The site on this target, a CdiI immunity protein domain-containing protein from Planctomycetota, posed a problem of mixed chemistry: aromatic and aliphatic side chains lay among carboxylates and other polar groups, on a surface formed by helices and loops. The starting binder was a helical miniprotein of 71 residues. All structures and binding outcomes below were predicted by computer, and none was measured.

Target sequence: MDLKDYCSQRWPQLYEFSHYFNEDVNELFGSTEGAIGAFLSNSSPEHVERVLNELEEYLVFSREYLSKHPEANDDYLYDSMAFNYIPSAEGYTAIGWLEHVRERFRDYLARTQGQGQ

Starting binder sequence: MLSDAEFEEMLARRRKEYPELIDEALRELERSGLPPQARDLFYIWLIVSVGRITPEDVRRKLRELAEESRQ

Each candidate was compared with its parent sequence, the best design up to that point. Replacements always refer to the binder.

The first candidate combined I to W at position 53, a loop residue grazing target H19, with E to D at position 68, in helix 4, which lightly touched target R50. The pair appeared to compromise predicted binding and was dropped. D68 formed a salt bridge with R50, while W53 found no stable contact; these contacts did not explain the decline.

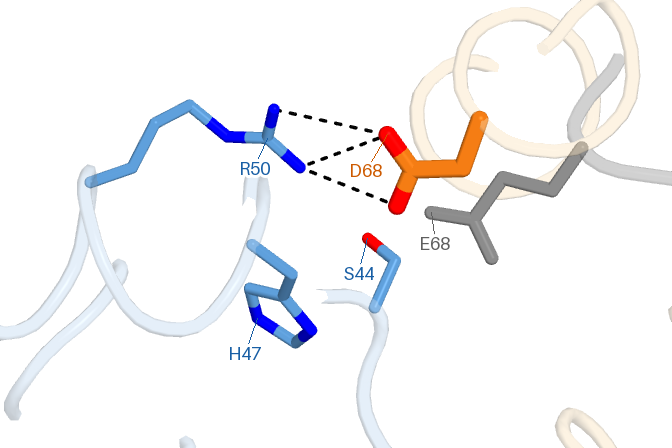
E to D at position 68 near target S44, H47 and R50, with the old side chain gray, the new one orange and target residues blue. Each close-up shows one of several predicted models, with close polar atoms joined by dashes; some don't hold up in repeat predictions, and the text doesn't count them.

Next came L to E at position 2 and K to Q at position 61. Binder L2 had rested on target L28, and K61, in helix 4, had formed a salt bridge with target E16. The replacements sharply reduced predicted affinity, and no reliable complex emerged. Losing either a nonpolar contact or a charge pair could have been responsible.

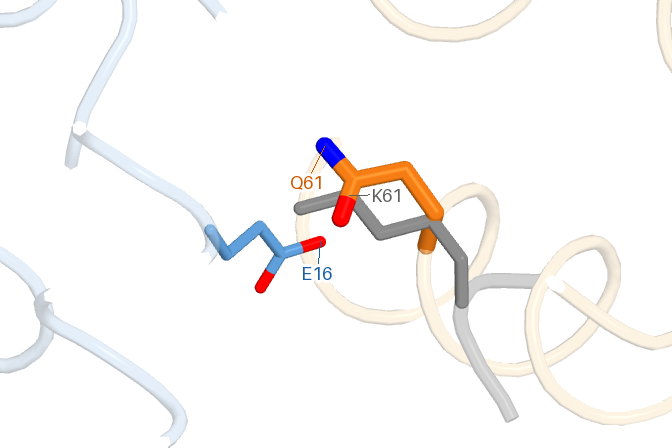
K to Q at position 61, with target E16.

Within helix 3, A to G at position 38, which had no stable contact, accompanied S to H at position 49, which lay against target H19 and hydrogen-bonded to it. Relative to the parent sequence, this candidate was expected to bind far worse, and it could not be placed confidently. Glycine may have destabilized the helix, or histidine may have crowded a space suited to serine.

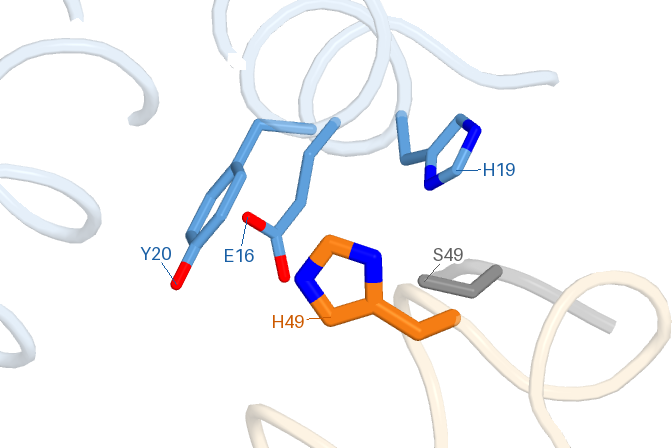
S to H at position 49, with target E16, H19 and Y20.

R to K at position 14, in helix 1, was paired with W to Y at position 45, in helix 3. Binder R14 had formed a salt bridge with target D24, and W45 had both packed against and hydrogen-bonded to target E16. Modelled association was favored over that of the parent sequence, and both replacements were carried forward. K14 kept the salt bridge, and Y45 kept the packing without the hydrogen bond. That bond therefore seemed dispensable, although the contacts did not account for the gain.

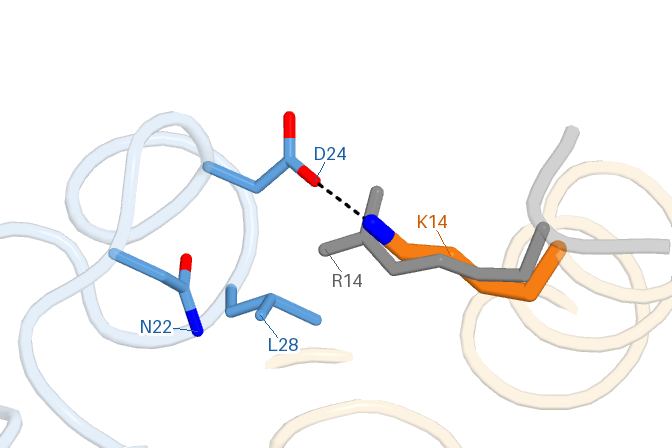
R to K at position 14, with target N22, D24 and L28.

Another candidate joined R to W at position 52 with K to Q at position 61. The loop arginine had lain against target H19 and hydrogen-bonded to the backbone of target A82; the lysine had paired with target E16. The parent sequence was predicted to remain by far the better binder, and the candidate lacked a dependable pose. Both candidates with Q61 had now behaved this way, implicating the lost charge without isolating it.

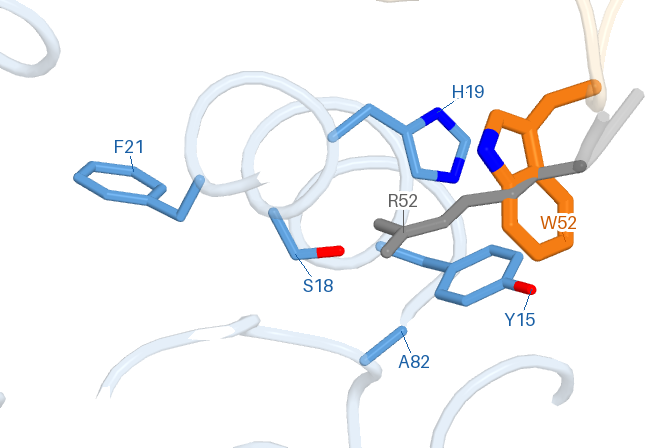
R to W at position 52, with target Y15, S18, H19, F21 and A82.

Helix 3 then received Q to R at position 37, previously without a stable contact, and L to I at position 41, which sat against target N42. These appeared to boost predicted binding and entered the parent sequence. R37 hydrogen-bonded to the backbone of target S41, I41 stayed against N42, and binder I44 gained packing on target Y20. The arginine's reach, a better seating of the helix by branched isoleucine, or both may have helped.

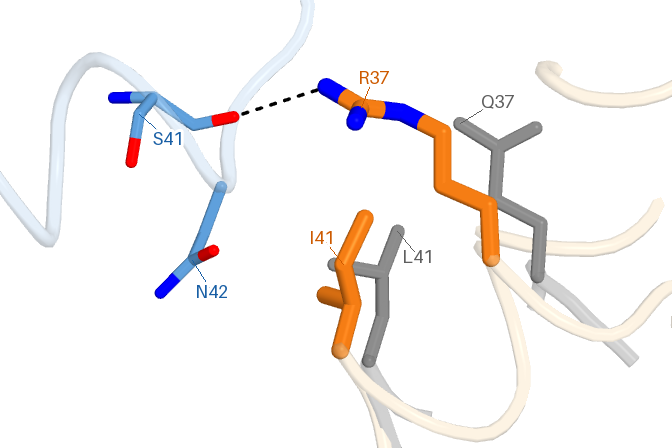
L to I at position 41 and Q to R at position 37, with target S41 and N42.

Further along that helix, I to W at position 44 was combined with V to Y at position 48. Binder I44 had contacted target Y20, and V48 had nestled among target H19, Y20 and F29. Computed affinity fell steeply. W44 met F29 instead of Y20, while Y48 lost F29 and made a backbone hydrogen bond to target N22; binder E68 also lost its hydrogen bond to target S44. The rings were probably too bulky for this aromatic patch.

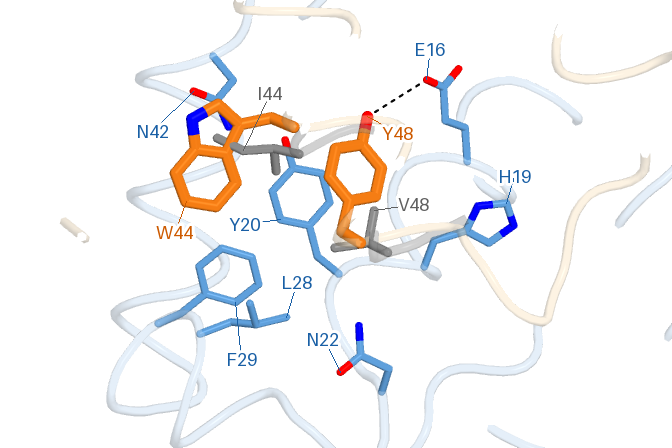
V to Y at position 48 and I to W at position 44, with target E16, H19, Y20, N22, L28, F29 and N42.

I to L at position 41, against target N42, was tried with E to D at position 68, where the glutamate now touched and hydrogen-bonded to target S44 and paired with target R50. This candidate was predicted to bind far worse than the parent sequence. L41 still met N42, but binder I44 lost target Y20, and D68 held no stable contact. The Y20 contact had thus come and gone with I41, suggesting that this residue helped position its neighbor.

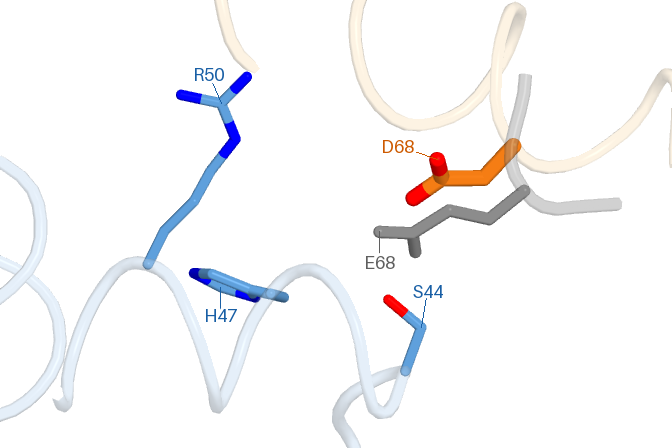
E to D at position 68, with target S44, H47 and R50.

I to S at position 41 and I to E at position 53 replaced side chains that had packed against target N42 and grazed target H19, respectively. Predicted association was strongly disfavored. S41 of the binder hydrogen-bonded to the N42 backbone, and E53 both touched and hydrogen-bonded to H19. The new bonds may not have repaid the loss of nonpolar bulk and the cost of stripping water from polar groups.

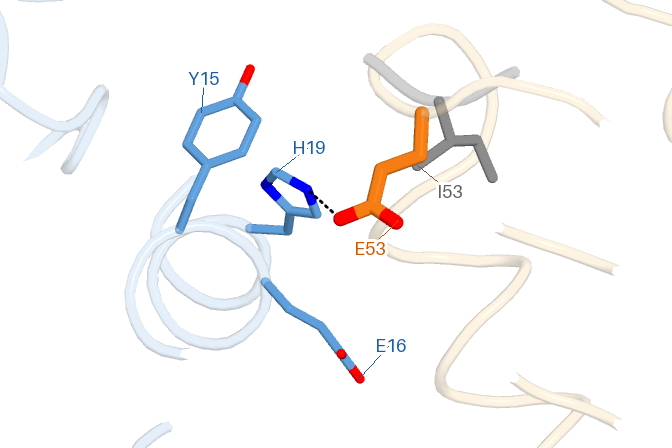
I to E at position 53, with target Y15, E16 and H19.

The same isoleucines, beside target N42 and H19, were then changed by I to L at position 41 and I to K at position 53. The parent sequence was expected to outperform this candidate by a wide margin. No trustworthy pose was obtained, so contacts offered no explanation.

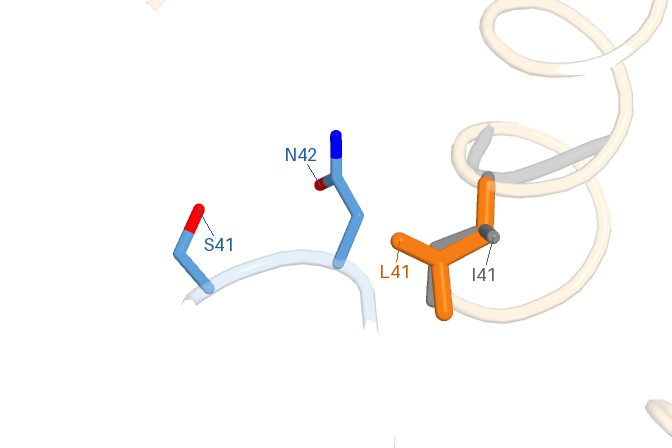
I to L at position 41, with target S41 and N42 and the variant laid onto the earlier design's pose.

F to L at position 7 altered a helix 1 residue with no stable target contact. It appeared to improve predicted binding and was retained. L7 also stayed clear of the target, and binder E64 and E68 lost their salt bridges to target R50. The contacts did not explain the gain, which may have arisen from packing within the binder.

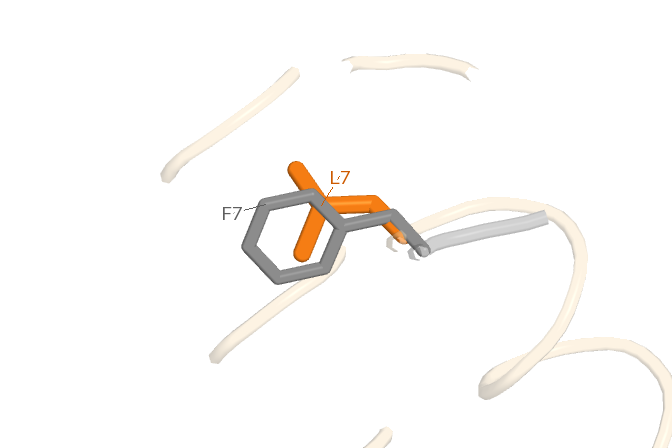
F to L at position 7, with no target residue close enough to be drawn.

Y to F at position 45, against target E16, accompanied E to D at position 64, in helix 4, which hydrogen-bonded to target H47 but lay near the like charge of E16. The pair was roughly neutral for predicted affinity and was not adopted. F45 kept the packing, while D64 had no stable contact. Relief of repulsion may have offset the lost bond, or neither mattered much.

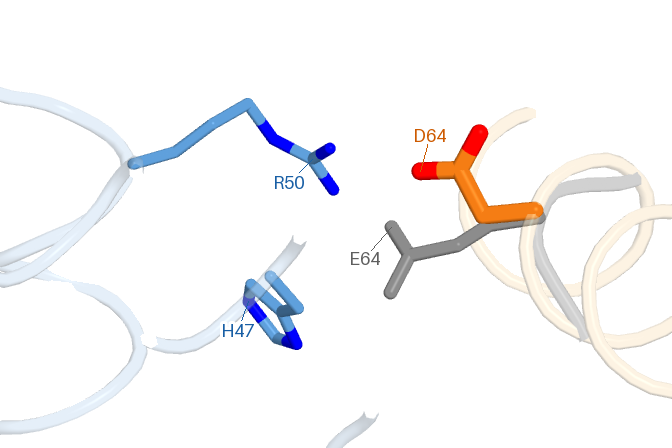
E to D at position 64, with target H47 and R50.

I to M at position 44 was combined with V to Q at position 48. Both original residues had contacted target Y20 and F29, and V48 also target H19. Relative to the parent sequence, modelled binding was far weaker. M44 only brushed target L28, F29 and N42, and Q48 lost F29, although binder R52 regained its hydrogen bond to the target A82 backbone. Flexible or polar side chains seemed to fit the patch less well than compact, branched ones.

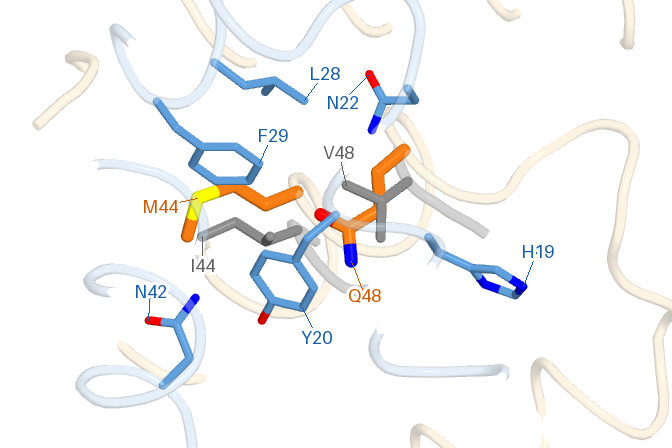
V to Q at position 48 and I to M at position 44, with target H19, Y20, N22, L28, F29 and N42.

K to A at position 14 and I to G at position 44 truncated the residues that had paired with target D24 and packed against target Y20 and F29. Computed association was heavily disfavored. A14 had no stable contact and G44 merely grazed target N42. Binder M10, R37 and I47 lost contacts with target E27, N42 and L28, respectively. New contacts from binder I41 to N42 and from binder E64 to target R50 apparently could not compensate for the lost charge and packing.

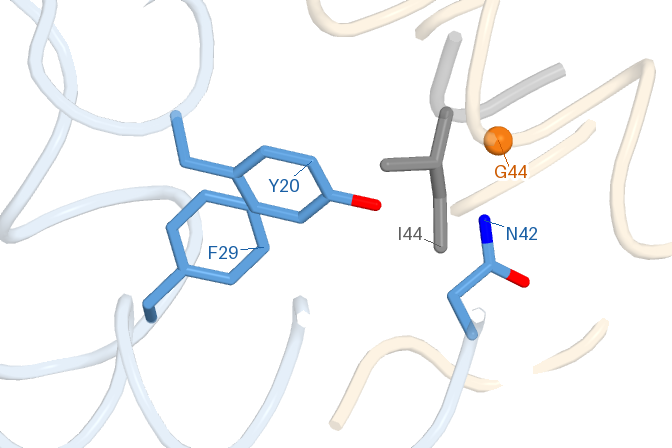
I to G at position 44, with target Y20, F29 and N42.

Y to F at position 45, which lay against target E16, was then examined alone. The candidate was expected to roughly match the parent sequence, which stayed unchanged. F45 preserved the packing, suggesting that the hydroxyl contributed little.

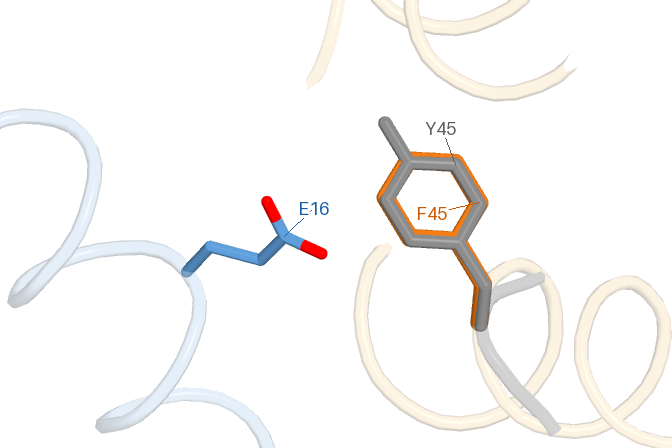
Y to F at position 45, with target E16.

I to V at position 41, against target N42, was paired with K to V at position 61, the salt-bridge partner of target E16. Predicted binding appeared severely compromised. V41 still met N42, but V61 scarcely reached E16, which paired with binder R60 instead. Hydrogen bonds from binder R37 to N42 and from binder E64 to target H47 disappeared. The substitute salt bridge may have been inadequate, or valine too small at position 41.

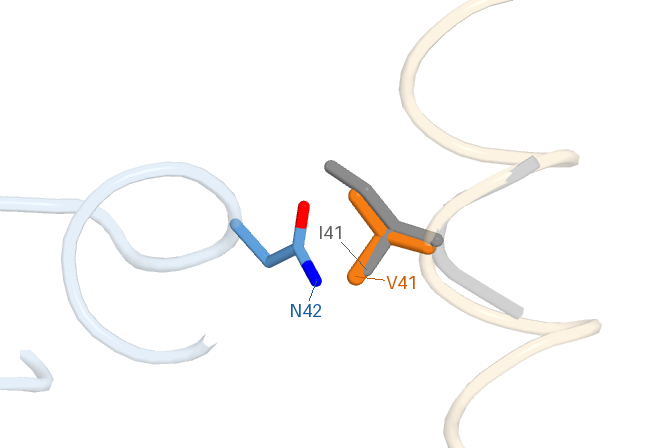
I to V at position 41, with target N42.

I to M at position 41 and I to E at position 47 changed helix 3 residues that had rested on target N42 and L28, respectively. The replacements greatly reduced modelled affinity, and the binder shifted. M41 only skimmed target F29 and N42, E47 had no stable contact, and binder L2, M10 and K14 lost contacts with target L28, E27 and D24, respectively. A carboxylate facing nonpolar L28, near the acidic residues, plausibly contributed to the displacement.

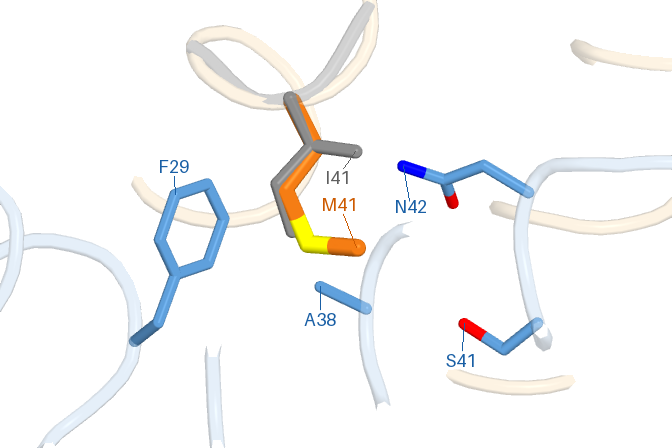
I to M at position 41, with target F29, A38, S41 and N42 and the old binder laid onto the new pose.

The best design overall carried F to L at position 7, R to K at position 14, Q to R at position 37, L to I at position 41 and W to Y at position 45. It was predicted to bind far better than the starting design, through a confidently modelled interface.

Final binder sequence: MLSDAELEEMLARKRKEYPELIDEALRELERSGLPPRARDIFYIYLIVSVGRITPEDVRRKLRELAEESRQ

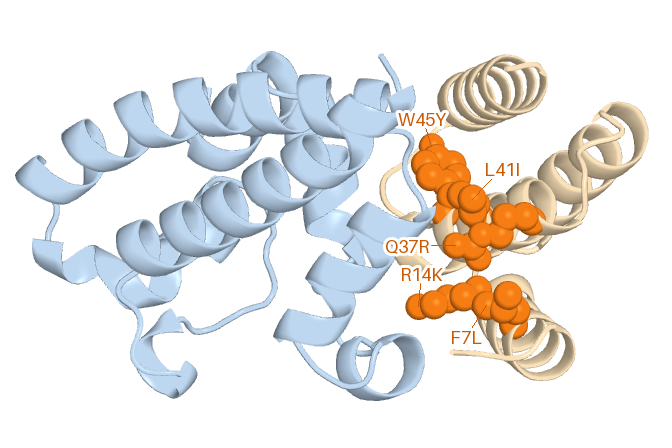
The final complex, with the target pale blue, the binder pale orange and side chains differing from the start as orange spheres.

The predictions favored compact, branched nonpolar residues along binder helix 3: I41 against target N42, I44 and V48 against target Y20 and F29, and I47 against target L28, which binder L2 and M10 also covered. Around this core, the preferred design placed cations at binder positions 13, 14 and 61, opposite target E27, D24 and E16. Binder R37 hydrogen-bonded to target S41 and N42, and small S49 and long R52 met target H19. Tyrosine and phenylalanine served about equally at position 45, while salt bridges to target R50 seemed dispensable.

The predictions disfavored candidates that put bulky rings, glycine, methionine or polar groups into the helix 3 core, or removed the charge at position 14 or 61, even when new hydrogen bonds formed. Because those replacements came in pairs, their individual costs remained inferences.